# Side-chain replacements in a minibinder against a Streptomyces DUF6415 protein

The target was a DUF6415 family natural product biosynthesis protein from an unclassified Streptomyces.

Target sequence: MTQATDHPTAAAEGDRLPPIDVPAMRASARRLLSGDAGDPAPDEVPVMISTLRGHLELITPVVERVAALKPDDDRGWTVPVNCAIIAAADTRRTMRVETPSGRESAVRHARRLARRLNAMCDHFQTLVSDHPETSDQPGEHPEV

Starting binder sequence: MSKAEEEIIKLLEELSDSMSSAEARAAVRNLLKKFIKKHGKESSEKKLEQDAEYLKKFLKNYKD

Here is the predicted structure of the unmutated complex.
């Protein structure tokens, strides 16, 4: 049985799930959410929004999929799973909103996208951790 | 009811009030029902505190 040893999906298979580079995603969000960061330059805002949208498009279906895989009868997952599903749906609604044309409105929109992305990273990391009674995972934290 | 449970309920109510979409508000109300009706076999105090912290992060990202 030697045929298909070079199975066609091996070379063209990319991954069936997009890779999730949480550190890169959080760094993009942090540029807009850091307390000591000033407003971005006006010509940076469209690029930042495009980057945030790209990250959200990658992570949102992954979060939905991982949430769907959690046992429906495991009470420890009730809050994280339902919050992740609610957040994913709201992220999709937010991404349908066109970027406002005003400078201040565009920055506010960029910051909203950054907060959504930071939240999606939180949901993702919680959902891929061990148990519903998760250990305190270092390195994640809201930047207040 | 424990302090952590009361806080989770309060956070879910705030989350519902923060949602502009009827679908999102309904989803949050459904989560609140699931939480009140039965958090299944007893959740530990540590888990409830983790859930409350989780909800605080979530709420922060929805209050624009």
């Amino acid at each position: 049985m030697t045929q298909a040893t070079d199975h066609p999906t091996a070379a063209a298979e990319g991954d069936r799930l997009p890779p999730i580079d949480v550190p890169a995603m959080r760094a993009s969000a942090r540029r807009l959410l850091s307390g000591d960061a000033g407003d971005p330059a006006p010509d940076e805002v469209p690029v930042m929004i495009s980057t945030l949208r790209g990250h959200l498009e990658l992570i949102t279906p992954v979060v939905e999929r991982v949430a769907a895989l959690k046992p429906d009868d495991d009470r420890g997952w009730t809050v994280p799973v339902n919050c992740a599903i609610i957040a994913a749906a709201d992220t999709r609604r937010t991404m349908r909103v066109e970027t406002p044309s005003g400078r201040e409105s565009a920055v506010r929109h960029a910051r909203r996208l950054a907060r959504r992305l930071n939240a999606m990273c939180d949901h993702f990391q919680t959902l891929v951790s061990d148990h519903p009674e998760t250990s305190d995972q270092p390195g994640e934290h809201p930047e207040v | 009811m424990s302090k952590a449970e009361e806080e989770i309920i309060k956070l879910l109510e705030e989350l519902s009030d923060s949602m502009s979409s009827a679908e999102a508000r309904a989803a949050v109300r459904n989560l609140l029902k699931k939480f009140i009706k039965k958090h299944g076999k007893e959740s530990s105090e540590k888990k409830l505190e983790q859930d409350a912290e989780y909800l605080k992060k979530f709420l922060k990202n929805y209050k624009d």

All structures, and the effect of every replacement, were inferred from computer predictions rather than measured.

## Alanine in place of Val28

Alanine in place of Val28, in the binder's second helix, yielded a design predicted to grip the target less firmly than the starting binder. Valine had rested against target Ile86, which the shorter alanine only grazed, so lost hydrophobic contact was the likely cause. A new salt bridge from binder Glu42 to target Arg75 did not compensate, and the starting binder remained the working design.

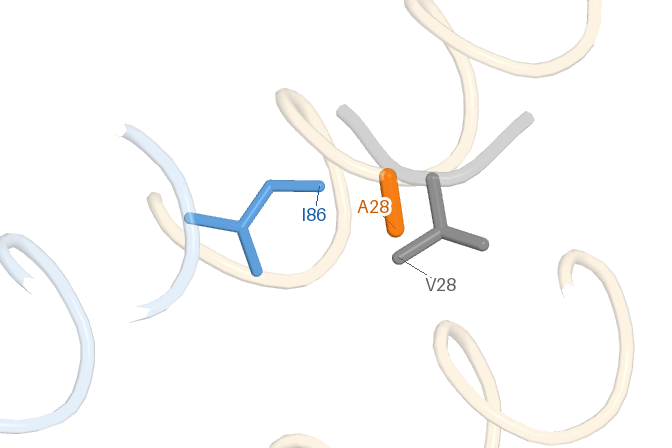
Alanine in place of Val28 beside target Ile86, with the old side chain gray, the new one orange and target residues blue. In every panel, a dashed line is a polar contact in that particular model; the text goes by what most predictions agree on, which may be fewer bonds.

## Asparagine, proline and histidine in place of Ala27, Asp51 and Phe58

With asparagine in place of Ala27, proline in place of Asp51 and histidine in place of Phe58, the predicted grip was far looser. Binder Asn27 and Pro51 still met target Ile86 and Val79, respectively, but His58 kept only target His123, losing Cys83 and Ala87. The binder shifted, and its Tyr62 left target Asp90. Proline may have distorted the third helix, or the more polar ring may have fitted poorly. None of the replacements was kept.

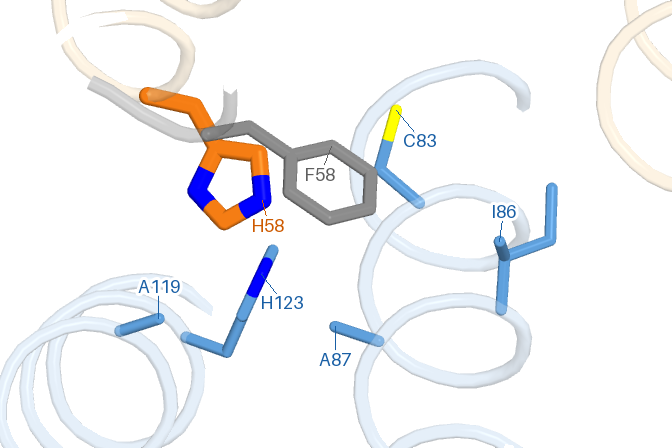
Histidine in place of Phe58, with target Cys83, Ile86, Ala87 and His123.

## Leucine in place of Lys38

Leucine in place of Lys38, in a binder loop, left predicted binding about as it was. Lysine had made no steady contact, whereas leucine lay against target Arg75 and Thr78 and hydrogen-bonded to Arg75 through its backbone. The added contacts brought no evident benefit, and lysine stayed.

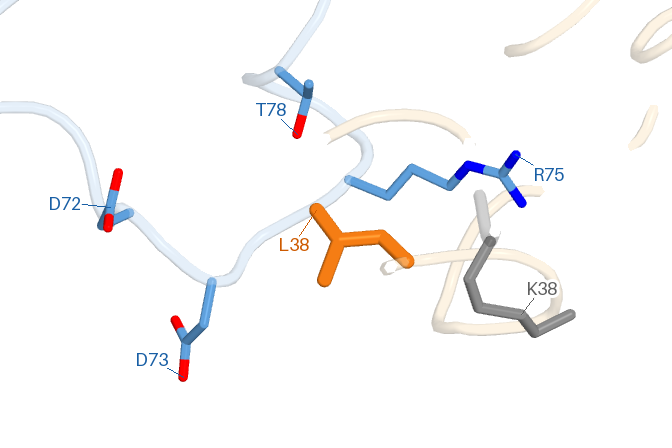
Leucine in place of Lys38, with target Asp72, Asp73, Arg75 and Thr78.

## Glutamate, arginine and aspartate in place of Met19, Glu23 and Phe58

Glutamate in place of Met19, arginine in place of Glu23 and aspartate in place of Phe58 were together predicted to make binding far weaker. The binder could not be placed reliably, so its new contacts were unknown. Its Met19 and Glu23 had only brushed the target, while Phe58 had covered target Cys83, Ala87 and His123. A charge on that largely nonpolar patch was a plausible but unisolated cause. The design was dropped.

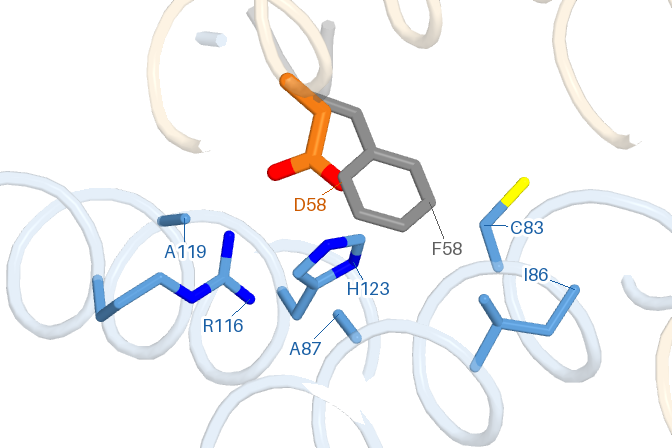
Aspartate in place of Phe58, with target Cys83, Ile86, Ala87 and His123.

## Glutamate in place of Asn61

Glutamate in place of Asn61, late in the third helix, gave a better predicted binder. It preserved asparagine's contact with target Ala119 and added a salt bridge to target Arg116 and a hydrogen bond to target His123. The longer reach and negative charge appeared to suit these partners. This became the working design.

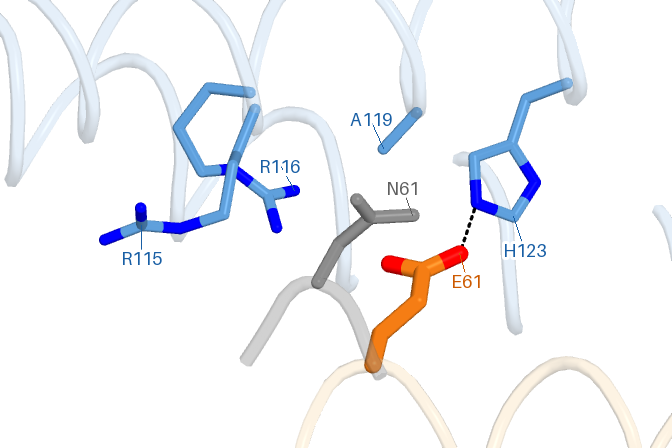
Glutamate in place of Asn61, with target Arg115, Arg116, Ala119 and His123.

## Lysine in place of Glu49

Lysine in place of Glu49, also in the third helix, yielded a binder expected to grip more firmly than the working design. Neither residue contacted the target steadily. Elsewhere, binder Gln50 gained contact with target Glu133 and binder Leu31 lost target Thr78, but these changes did not clearly explain the gain. Lys49 was carried forward alongside Glu61.

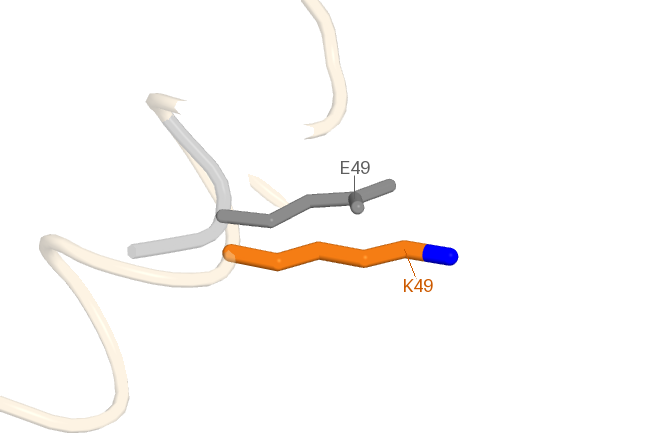
Lysine in place of Glu49, with no target residue near enough to draw.

## Histidine in place of Leu31

With histidine in place of Leu31, in the second helix, the modelled grip was much looser than before. Leucine had leaned on target Asn82, and histidine touched both Asn82 and Val79. However, binder Lys47 lost its hold on target Gly76, and binder Glu23 moved its salt bridge from target Arg93 to Arg96. The polar ring may have unsettled the surrounding fit. Leucine was retained.

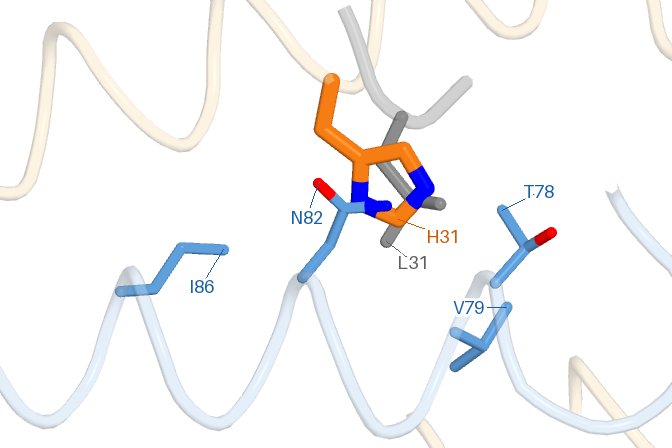
Histidine in place of Leu31, with target Thr78, Val79, Asn82 and Ile86.

## Tyrosine in place of Gln50

Tyrosine in place of Gln50, in the third helix, left computed binding essentially unchanged. Glutamine's hydrogen bond to target Glu133 gave way to contact with target His131 and Pro132, apparently an even exchange. The working design kept glutamine.

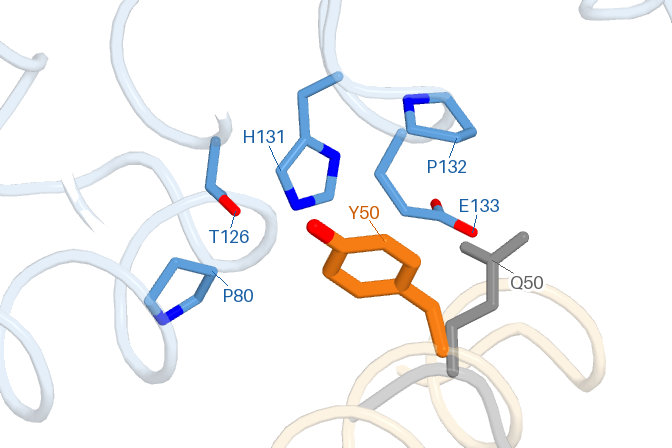
Tyrosine in place of Gln50, with target His131, Pro132 and Glu133.

## Serine in place of Leu31

According to the prediction, serine in place of Leu31 made binding weaker. Serine hydrogen-bonded to target Asn82, against which leucine had rested, but the binder shifted. Its Ile8 and Leu15 reached target Val79 and Ile86, while its Ala27 lost Ile86. A small polar side chain seemed unable to seat the helix as leucine had, and it was not kept.

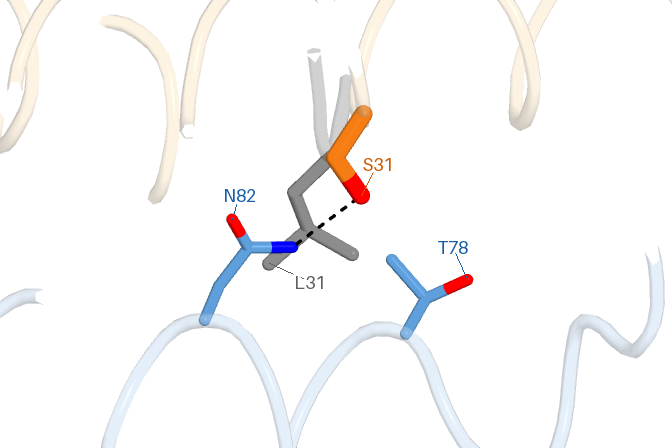
Serine in place of Leu31 near target Thr78 and Asn82, with the old binder laid onto the new pose.

## Glutamate in place of Leu31

Glutamate in place of Leu31 gave a far worse predicted binder. Leucine's contact with target Asn82 disappeared, and glutamate found no lasting partner. Binder Ala27 also lost target Ile86, and binder Tyr54 lost its hydrogen bond to target His123. Together with histidine and serine, this suggested that the position needed nonpolar bulk. Leucine again stayed.

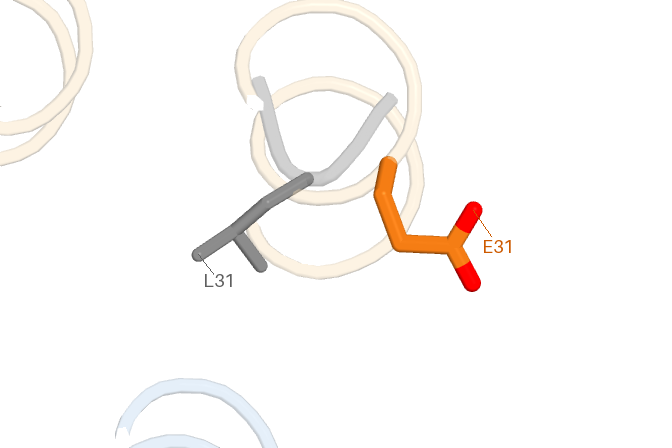
Glutamate in place of Leu31, with the old binder laid onto the new pose and no target residue near enough to draw.

## Alanine in place of Asp51

Alanine in place of Asp51, in the third helix, yielded a binder predicted to hold the target less firmly. Both residues touched target Val79. Binder Lys47 lost its hydrogen bond to the backbone of target Gly76, but binder Phe35 gained target Arg75 and Val79, so the contacts gave no clear explanation. Aspartate was retained.

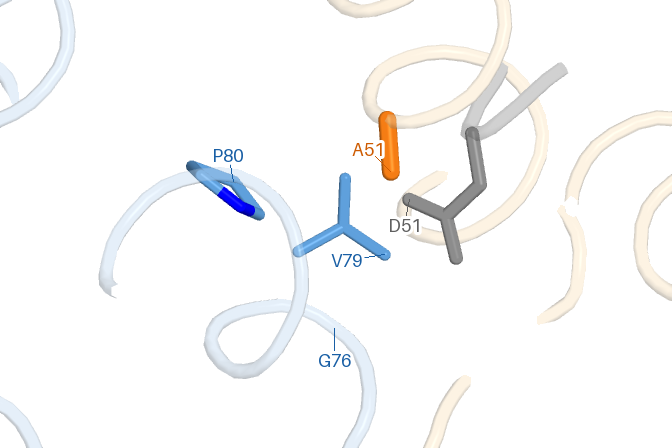
Alanine in place of Asp51, with target Gly76, Val79 and Pro80.

## Valine in place of Lys38

With valine in place of Lys38, the computed grip was looser than before. In the working design, lysine had skimmed target Asp73, Arg75 and Thr78. Valine settled against Arg75, while binder Gln50 and Glu61 lost close contact with target Glu133 and Ala119, respectively. Since leucine had been tolerated earlier, valine's branching next to the loop backbone was a likelier problem than the loss of charge. It was not adopted.

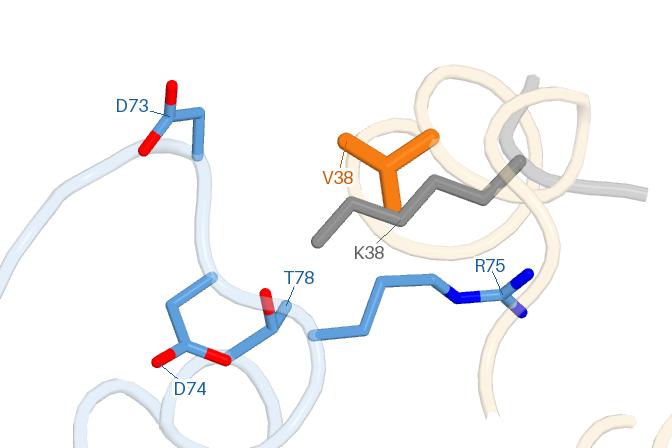
Valine in place of Lys38, with target Asp73, Asp74, Arg75 and Thr78.

## Arginine, tyrosine and glutamate in place of Lys34, Phe58 and Tyr62

Arginine in place of Lys34, tyrosine in place of Phe58 and glutamate in place of Tyr62 greatly weakened predicted binding. Binder Arg34 hydrogen-bonded to target Asn82, which lysine had scarcely reached. Binder Tyr58 hydrogen-bonded to the backbone of target Ala87 but lost Ile86. Binder Glu62 formed a salt bridge with target Arg116, yet sat close to target Asp90, formerly tyrosine's hydrogen-bond partner. Repulsion between the acids or a poorer ring fit could have contributed. The design was set aside.

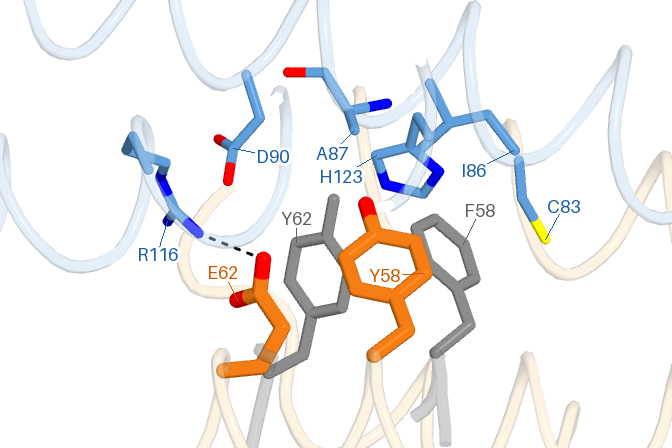
Tyrosine in place of Phe58 and glutamate in place of Tyr62, with target Cys83, Ile86, Ala87, Asp90, Arg116 and His123.

## Glutamine, isoleucine and methionine in place of Lys47, Ala52 and Tyr62

Glutamine in place of Lys47, isoleucine in place of Ala52 and methionine in place of Tyr62, all in the third helix, were predicted to make binding stronger. Binder position 47 moved from target Gly76 to Arg75, and position 52 still made no steady contact. Methionine exchanged tyrosine's hydrogen bond to target Asp90 for nonpolar contact with target Ala87.

Binder Ser20, Val28 and Phe35 also gained contact with target Arg93, Ile86 and Arg75, respectively, although some polar interactions were lost. Closer overall packing may have outweighed those losses, but no single replacement could be credited. All three entered the working design.

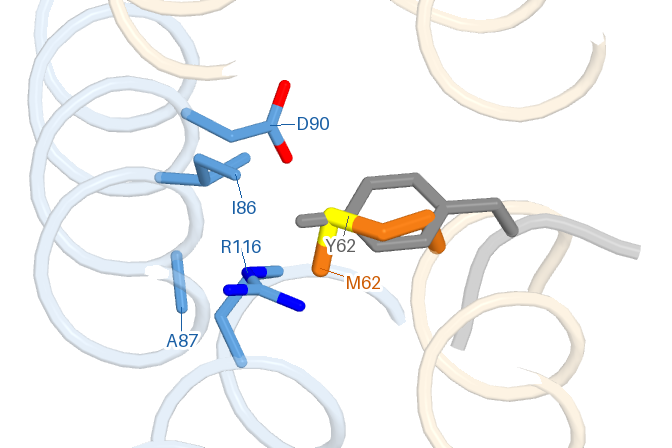
Methionine in place of Tyr62, with target Ile86, Ala87, Asp90 and Arg116.

## Glutamine, glutamate and tryptophan in place of Met19, Ala24 and Asp64

Glutamine in place of Met19, glutamate in place of Ala24 and tryptophan in place of Asp64 gave a worse predicted binder. Binder position 19 remained marginal. In the second helix, where alanine had made only faint contact, Glu24 formed a salt bridge with target Arg93 but pressed against the like-charged target Asp90. The binder's terminal Trp64 lay against target Arg115 without the earlier backbone hydrogen bond. Binder Ser20, Ser21 and Met62 lost contacts as well. Charge repulsion was one possible cause, and the design was dropped.

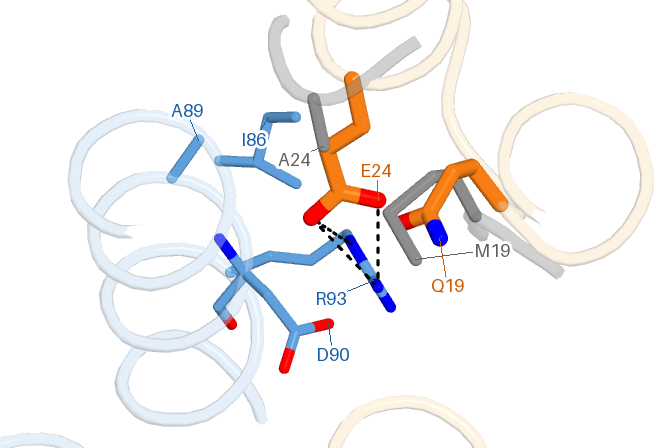
Glutamate in place of Ala24 and glutamine in place of Met19, with target Ile86, Ala89, Asp90 and Arg93.

## Threonine in place of Asp51

Threonine in place of Asp51 yielded a binder expected to grip less firmly than the working design. By this stage, aspartate formed a salt bridge with target Arg75 besides resting on target Val79. Neutral threonine lost the bridge and hardly reached Val79, while binder Phe35 and Ser43 also let go of Arg75. Aspartate may therefore have helped organize this region, consistent with the earlier alanine result, and it stayed.

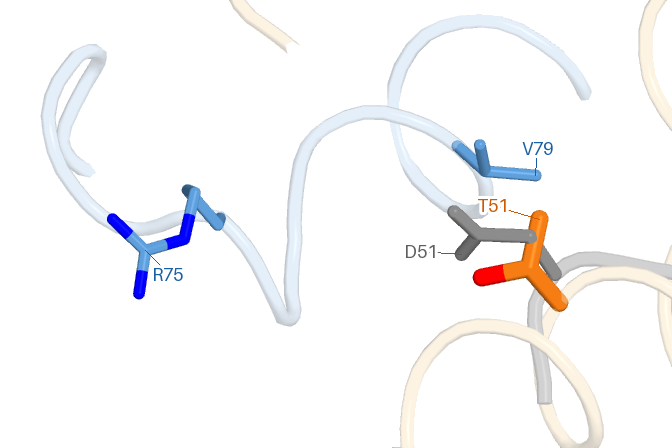
Threonine in place of Asp51, with target Arg75 and Val79.

## The final design and the target's preferences

The best design carried glutamine in place of Lys47, lysine in place of Glu49, isoleucine in place of Ala52, glutamate in place of Asn61 and methionine in place of Tyr62. It was predicted to bind far better than the starting binder, and its interface was modelled with confidence.

Final binder sequence: MSKAEEEIIKLLEELSDSMSSAEARAAVRNLLKKFIKKHGKESSEKQLKQDIEYLKKFLKEMKD

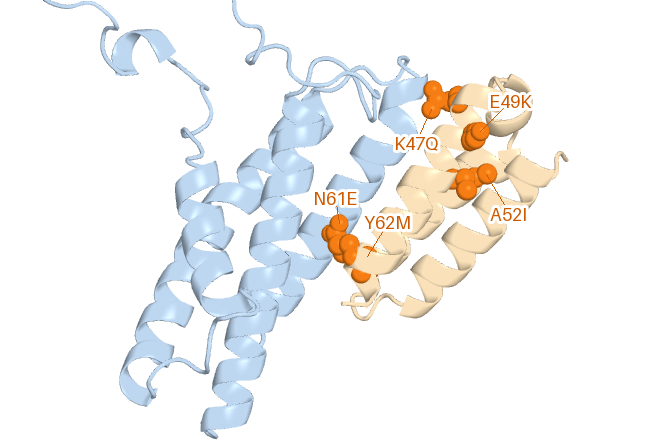
The final complex, with the target pale blue, the binder pale orange and side chains that differ from the start as orange spheres.

The predictions favored a largely nonpolar binder face along the target helix from Val79 to Ala87. The binder's second helix supplied Ala27, Val28, Leu31 and Phe35, and its third supplied Tyr54, Leu55, Phe58 and Met62. Single replacements supported hydrophobic bulk at positions 28 and 31. Support for Phe58 and Met62 came only from combined replacements, and Phe35, Tyr54 and Leu55 were never varied.

At either end of this face, the predictions favored binder acids paired with target arginines: Asp51 with Arg75, and Glu61 with Arg116. They also preferred lysine to glutamate at binder position 49, for reasons the contacts did not reveal.

In the binder, they disfavored shrinking Val28, making position 31 polar, giving up Asp51 and putting valine at position 38. Less certainly, they argued against proline within the third helix, more polar residues at position 58, and acids at positions 24 or 62, where a salt bridge came with a close approach to target Asp90.